# An antibody Fv against a PLD domain protein

The starting design is an antibody Fv modeled against a restriction endonuclease PLD domain-containing protein from Lactobacillaceae, where it sits mainly on strands and their adjoining loops. All structures here are computed, so every effect on binding is a prediction and not a measurement.

Target, possibly a single domain of the protein: MFSLILQSAKENDILFHIPIKAPKYANRFSTDRKDFTSSNINVCYGNGRKGKNGKVTPRNWFETQITVSVDITREPNYPKDKPFFLVTDDGYMFEAHTTAQNNKQLTAYGNDRIFGRWIKGRLVASGLLKPFDNKDGDPDRLGMVTEEMLKQSHMTTLELHKTNEKRLGKVFKRNEKNRLDKKQWTEEPLDVWTIHFCD

Starting design: VH: EVQLVESGGGLVQPGGSLRLSCAASGFTFDDYRIHWVRQAPGKGLEWVAYIRPGSGTTYYADSVKGRFTISADTSKNTAYLQMNSLRAEDTAVYYCARPPDDEGGFKAYDDVFAYWGQGTLVTVSS VL: DIQMTQSPSSLSASVGDRVTITCRASQSVVLLLAWYQQKPGKAPKLLIYSANRLQSGVPSRFSGSRSGTDFTLTISSLQPEDFATYYCQQYFSERLTFGQGTKVEIK

Predicted complex (target, then binder):
Amino acid sequence: MFSLILQSAKENDILFHIPIKAPKYANRFSTDRKDFTSSNINVCYGNGRKGKNGKVTPRNWFETQITVSVDITREPNYPKDKPFFLVTDDGYMFEAHTTAQNNKQLTAYGNDRIFGRWIKGRLVASGLLKPFDNKDGDPDRLGMVTEEMLKQSHMTTLELHKTNEKRLGKVFKRNEKNRLDKKQWTEEPLDVWTIHFCD
Amino acid sequence: EVQLVESGGGLVQPGGSLRLSCAASGFTFDDYRIHWVRQAPGKGLEWVAYIRPGSGTTYYADSVKGRFTISADTSKNTAYLQMNSLRAEDTAVYYCARPPDDEGGFKAYDDVFAYWGQGTLVTVSS
Amino acid sequence: DIQMTQSPSSLSASVGDRVTITCRASQSVVLLLAWYQQKPGKAPKLLIYSANRLQSGVPSRFSGSRSGTDFTLTISSLQPEDFATYYCQQYFSERLTFGQGTKVEIK
Repeated sequence: MFSLILQSAKENDILFHIPIKAPKYANRFSTDRKDFTSSNINVCYGNGRKGKNGKVTPRNWFETQITVSVDITREPNYPKDKPFFLVTDDGYMFEAHTTAQNNKQLTAYGNDRIFGRWIKGRLVASGLLKPFDNKDGDPDRLGMVTEEMLKQSHMTTLELHKTNEKRLGKVFKRNEKNRLDKKQWTEEPLDVWTIHFCD
Repeated sequence: EVQLVESGGGLVQPGGSLRLSCAASGFTFDDYRIHWVRQAPGKGLEWVAYIRPGSGTTYYADSVKGRFTISADTSKNTAYLQMNSLRAEDTAVYYCARPPDDEGGFKAYDDVFAYWGQGTLVTVSS
Repeated sequence: DIQMTQSPSSLSASVGDRVTITCRASQSVVLLLAWYQQKPGKAPKLLIYSANRLQSGVPSRFSGSRSGTDFTLTISSLQPEDFATYYCQQYFSERLTFGQGTKVEIK
């Protein structure tokens, strides 16, 4: 007799484990790219965005990307091209996509703050992380996600598992500059994946 | 204040047709799925169909597919359920329903029903 | 379709009792399960979503929990206004399905 999970694995034997990179607390001011103090989950501490008037606006604190090793993204069943749903272990569902060269960035689709609301929201609720609007309000970098926080909360790795389910989801059209046009969209059957934290 | 008001119910013979309306107010109509859920007398709840008015996307339960058509008129903030080839088992109170207010892009709420109309009764009887 | 099986189909309890209603899904719905209360002649009222999240305005005596495909609604201290029929609903699949209902009667 197969369990529900074992049955799904045999039909869609597609599962990925994605480590979450974050600095040690002692390194939260490091400029070494290998410390991930301004990229990955901490991309909100990176360079702001230059608007049309030349003013630089800091990134929102919830803005989050997950940088994924090419060893994982090159697997033939790793999700790419179309957005897909992620169903979390605490009952949320949102659209995600893979972007950048070699699909190395896993991020929320159409709203780059949603992934951060999920991950950082859980860390805030557990008392490990202090929230901020952006880096300008956080000179001591108390809102930076650290390796210690992830270990203490058992959130060091994301496990993605493909389900047999599809759901209609939004697919945005691209404008003349090849950017997503959030005002023009269709609905298409999208794959549904579960996502949860593990060690 | 979010309000949903159903109308158009009544008595109809088997094989007949009826159109239900769901008049919506107090929210941006295009942003939310509008669902129809029915309840036969003395029975439980059964999901029927939904529409997302902004895209026109529809989805139907197998029990009504091919017989019912859901539509929306965004200028009137109204969803419609056109019911054709009615059968005795379609006898029910029909509710329209809407998900909770958006919580920052999480989609888990699109198919949960925080707001309901009062219902309109459809009786399919000779 | 994902079948939702509620138990018991009905129960009687006194004011102040702890009441537990269960709902079993025929396959995994993760945590995408809601609970509704329906009083006679009224539309259903959302109590709980995402298995254990309380809807705004719902009294704290209501709570939800999950163990695998088994879901539980608990009323910690039954009040006179809690007599009603309770339904679970899965929303993992777009083919939304409800349990058959549990009628709670106050002695």

HC and LC mark heavy and light chain residues; those without a prefix belong to the target. Numbering is sequential along each chain.

HC F106 lies against Y92, F94, I114 and W118, while LC V30 and LC L32 cover V87. HC R52, HC S55 and HC T57 gather around E187, and R167 meets both HC D111 and the CDR-L3 backbone.

## The light chain loops and CDR-H2

LC F92W, applied to the starting design, yields a looser predicted binder. Tryptophan keeps the contacts with T163, E165 and V192 and the backbone hydrogen bond to R167. It also reaches V87, which LC V30 loses, so the larger ring may be displacing a neighbor.

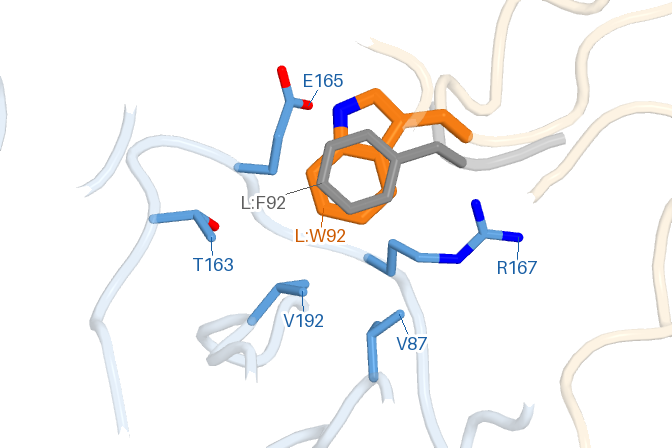
LC F92W beside V87, T163, E165, R167 and V192, with the old side chain gray, the new one orange and target residues blue. The close-ups each come from a single predicted structure, whose polar contacts are dashed; the discussion ignores those that don't recur across predictions.

If HC Y50W, HC S55R and LC Y91F are introduced together, predicted binding stays about the same. HC W50 makes fuller contact with L168. HC R55 remains on W185 but trades the hydrogen bond to E187 for one to the K183 backbone. LC F91 retains its backbone bond to R167. The effects may be small or may cancel, and the starting design stands.

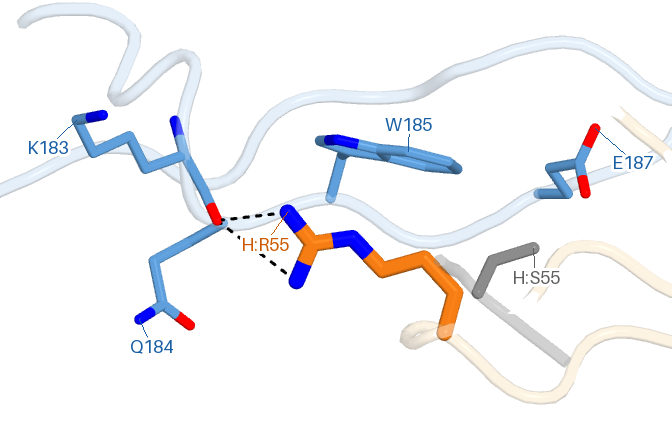
HC S55R with K183, Q184, W185 and E187.

Assuming the binder acquires LC S50E, the complex is expected to be far less stable. The serine sits against G91 and hydrogen bonds to its backbone. This variant cannot be placed reliably, so its contacts are unknown, but a longer, charged side chain plausibly fits badly so near the backbone and D90.

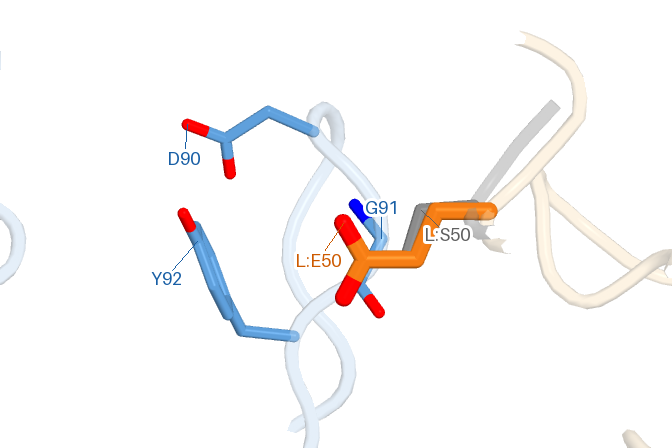
LC S50E with D90, G91 and Y92.

LC V30F yields a tighter predicted binder. Valine touches V87, whereas phenylalanine reaches T163 and T194, and LC L31 gains contact with G91. The ring probably covers surface beyond the reach of valine. This becomes the best design so far.

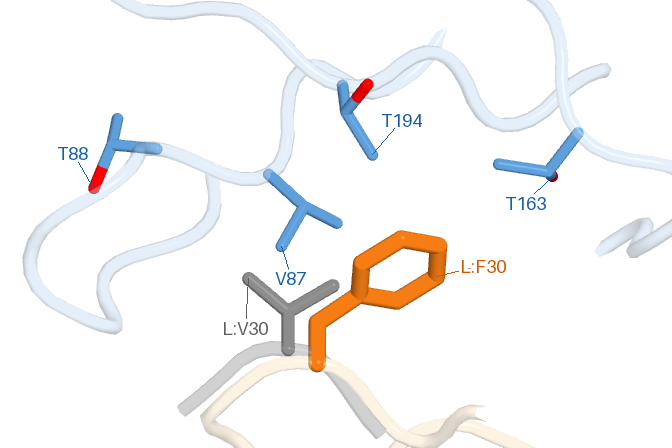
LC V30F with V87, T88, T163 and T194.

## CDR-H3 and CDR-L3

If HC K107Y, LC E94S and LC R95K are added, predicted binding improves. Where lysine touches only Y92, HC Y107 lies against Y92, F94 and I114, a hydrophobic patch suited to a ring. HC F106 gives up Y92 and W118, and HC A108 gains a backbone hydrogen bond with M93. LC S94 largely loses the glutamate's contacts with R167 and L168, while LC position 95 has no lasting contact either way. The tyrosine is a plausible contributor, but no variant isolates it. All three replacements carry forward.

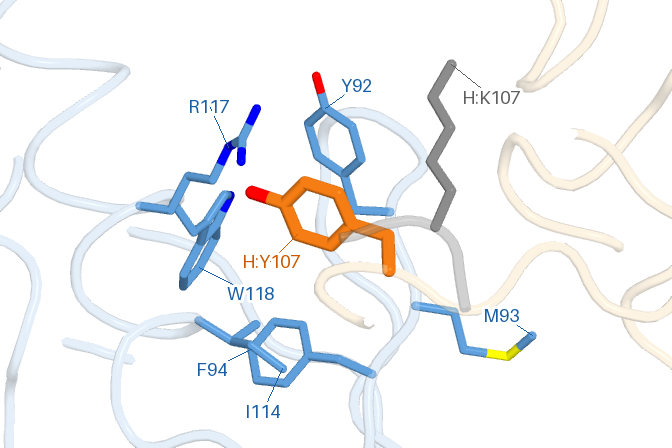
HC K107Y with Y92, M93, F94, I114, R117 and W118.

With LC S94W, the modeled complex is far less stable than the best design so far. Serine brushes the stretch from E165 to L168, and tryptophan only grazes E165 and K166. Elsewhere, HC Y107 loses I114 and HC A108 loses its packing against M93, suggesting that the bulk disturbs how CDR-H3 sits.

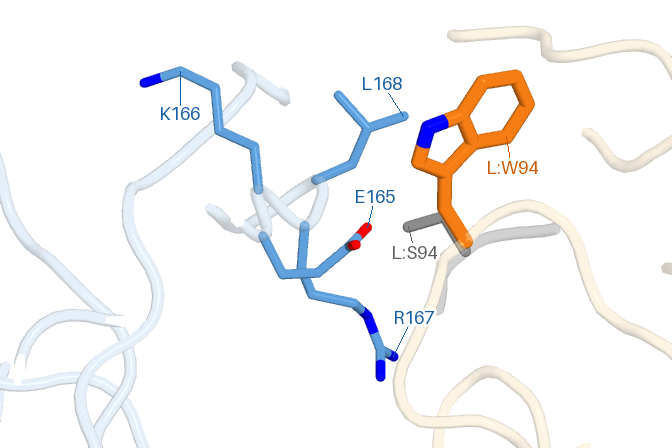
LC S94W with E165, K166, R167 and L168.

## The heavy chain around W185 and E187

HC S55G yields a looser predicted binder. Serine rests against W185, and glycine makes no lasting contact. Losing that small surface, perhaps along with added loop flexibility, may account for the cost.

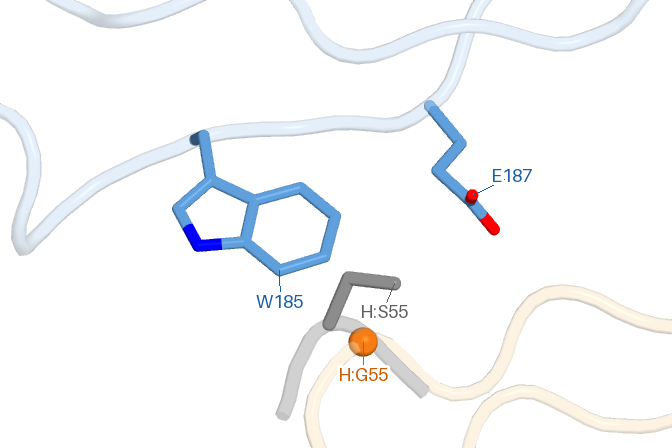
HC S55G with W185 and E187.

If HC R33D is introduced, predicted binding is severely impaired. Despite lying near the like-charged R167, the arginine forms a salt bridge with E187 and a hydrogen bond to the L168 backbone. Aspartate makes neither and may repel E187. The binder shifts, and new contacts at Y92 and D90 apparently cannot offset further losses at I114 and M93.

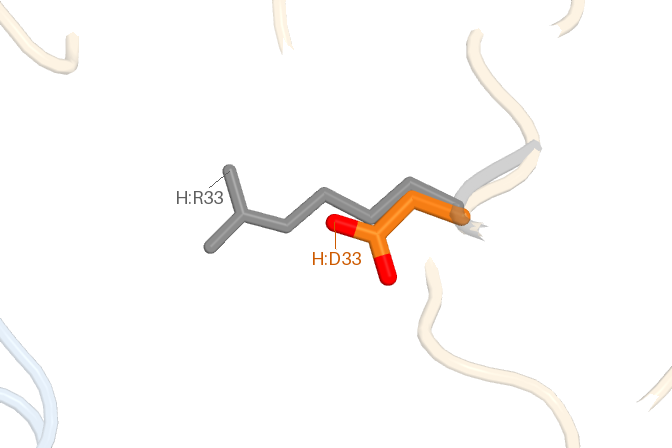
HC R33D, with the old binder laid onto the new pose and no target residue close enough to draw.

Assuming the binder acquires HC R52V, the complex is predicted to be much less stable. Arginine lies along K170, W185 and E187 and pairs its charge with E187; valine keeps only W185. A new hydrogen bond from HC Y50 to E187 seems a poor substitute for that reach and charge.

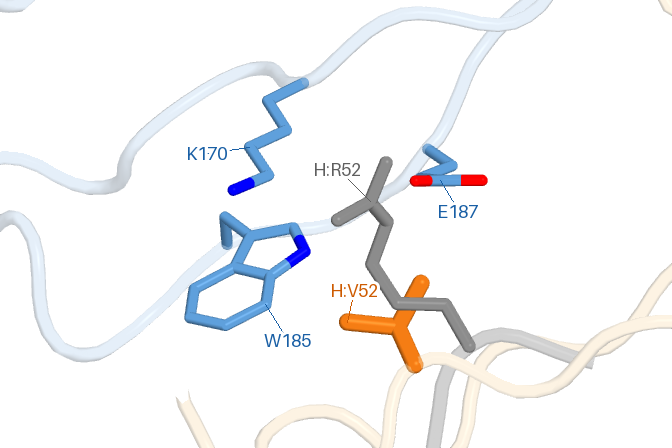
HC R52V with K170, W185 and E187.

HC R52Q, HC S55F and HC Y59N, applied together, yield a looser predicted binder. The pose moves and none of the new residues holds the target, removing their predecessors' salt bridge to E187, packing against W185 and faint contact with L168. This fits the earlier single replacements, though the cost cannot be divided among the three. None of these variants around E187 is kept.

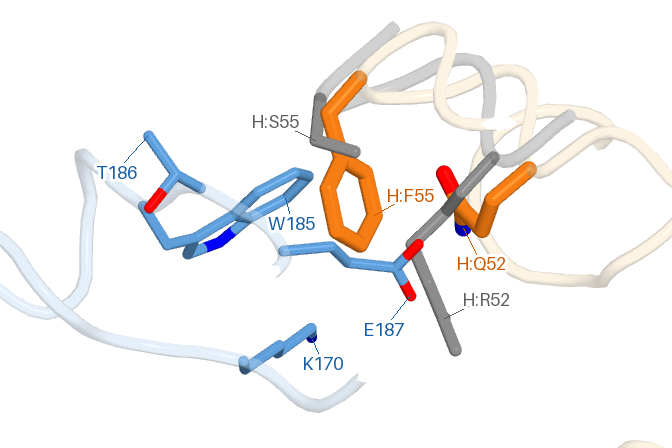
HC S55F and HC R52Q with K170, W185, T186 and E187.

## The strand surface around M93

If LC L32N is introduced, predicted binding weakens. Leucine covers V87, G91 and M93, while asparagine only skims V87 and M93. A polar amide is probably a poor match for this nonpolar surface, and leucine stays.

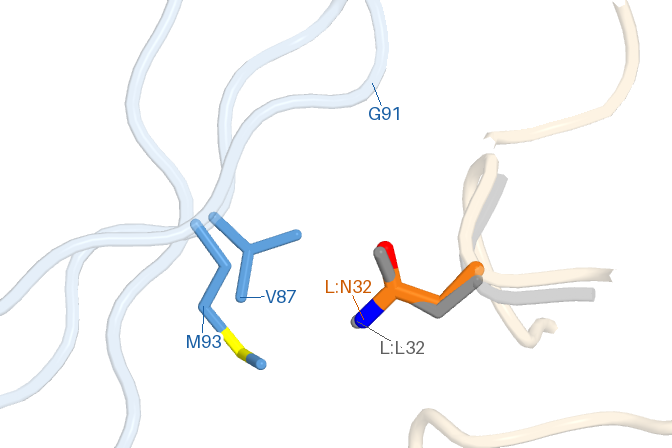
LC L32N with V87, G91 and M93.

With HC A108L, the modeled complex is more stable. Leucine preserves alanine's packing and backbone hydrogen bond with M93 and extends to F85 and F94, apparently filling hydrophobic space that a methyl group leaves open. HC T57 also regains a hydrogen bond to E187. This becomes the best design so far.

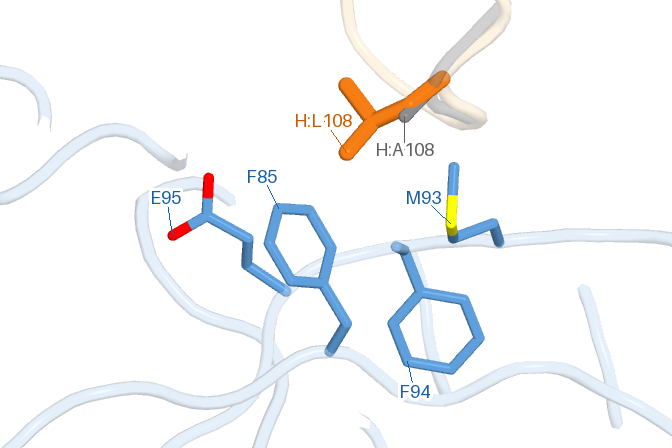
HC A108L with F85, M93, F94 and E95.

## CDR-H2 and CDR-L1

HC T57H yields a far looser predicted binder. Threonine touches L168 and E187 and hydrogen bonds to the latter. Histidine holds neither, and LC S94 loses a backbone bond to E165. The site seems to suit a compact hydroxyl side chain better than a ring, and threonine stays.

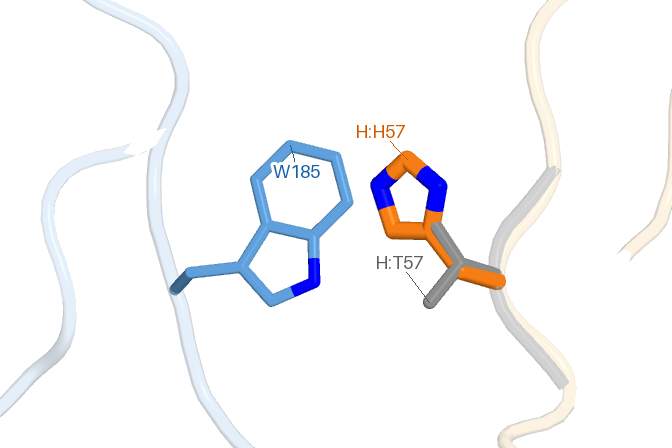
HC T57H near W185, with the old binder laid onto the new pose.

If LC S28F is introduced, predicted binding is essentially unchanged. Although the serine touches L4 in the starting design, neither it nor phenylalanine has a lasting contact now. The replacement is not kept.

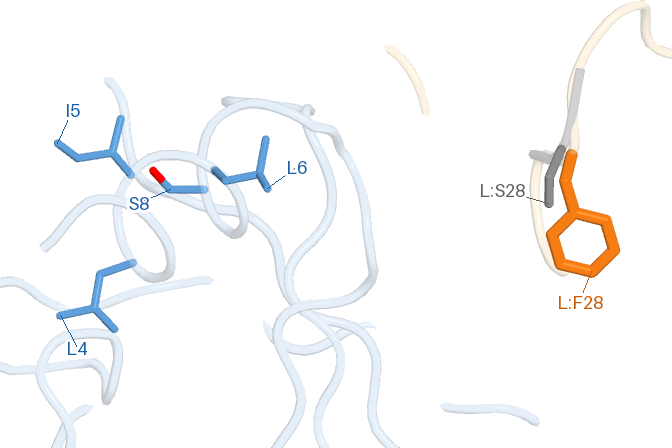
LC S28F with L4, I5, L6 and S8.

Assuming the binder acquires HC Y50F, the complex is expected to be about as stable as before. Phenylalanine settles against L168, which tyrosine only grazes. As with tryptophan earlier, the closer contact brings no evident benefit, and tyrosine stays.

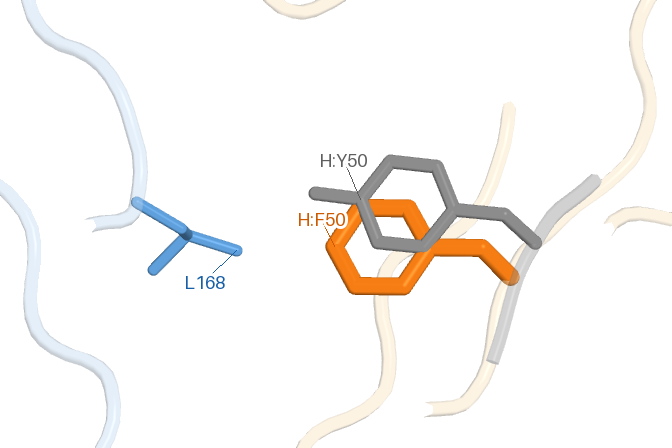
HC Y50F with L168.

## The whole interface

The best design overall carries HC K107Y, HC A108L, LC V30F, LC E94S and LC R95K. It is predicted to bind far better than the start, with a confidently modeled interface.

Final design: VH: EVQLVESGGGLVQPGGSLRLSCAASGFTFDDYRIHWVRQAPGKGLEWVAYIRPGSGTTYYADSVKGRFTISADTSKNTAYLQMNSLRAEDTAVYYCARPPDDEGGFYLYDDVFAYWGQGTLVTVSS VL: DIQMTQSPSSLSASVGDRVTITCRASQSVFLLLAWYQQKPGKAPKLLIYSANRLQSGVPSRFSGSRSGTDFTLTISSLQPEDFATYYCQQYFSSKLTFGQGTKVEIK

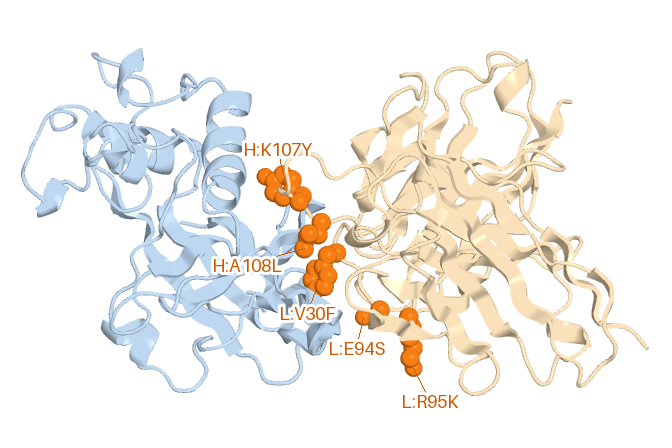
The final complex, with the target pale blue, the binder pale orange and side chains that differ from the start as orange spheres.

The predictions favor hydrophobic coverage of the target's strands: an aromatic ring at LC 30 against V87 and T194, leucine at LC 32 on V87, and leucine at HC 108 against F85, M93 and F94. The favored design also sets HC Y107 against Y92, F94 and I114, with HC F106 on the helix at R113, I114 and R117.

Around E187 and W185, they favor arginines at HC 33 and HC 52 and small hydroxyl side chains at HC 55 and HC 57. The salt bridge from HC D111 to R167 persists, though no variant tests it.

The models argue against removing either arginine, making LC 32 polar, or placing glutamate at LC 50, glycine at HC 55, histidine at HC 57 or tryptophan at LC 92 or LC 94. LC 28 and HC 50 tolerate the rings tried without gain. Added bulk appears useful where it reaches open hydrophobic surface while leaving the polar anchors in place.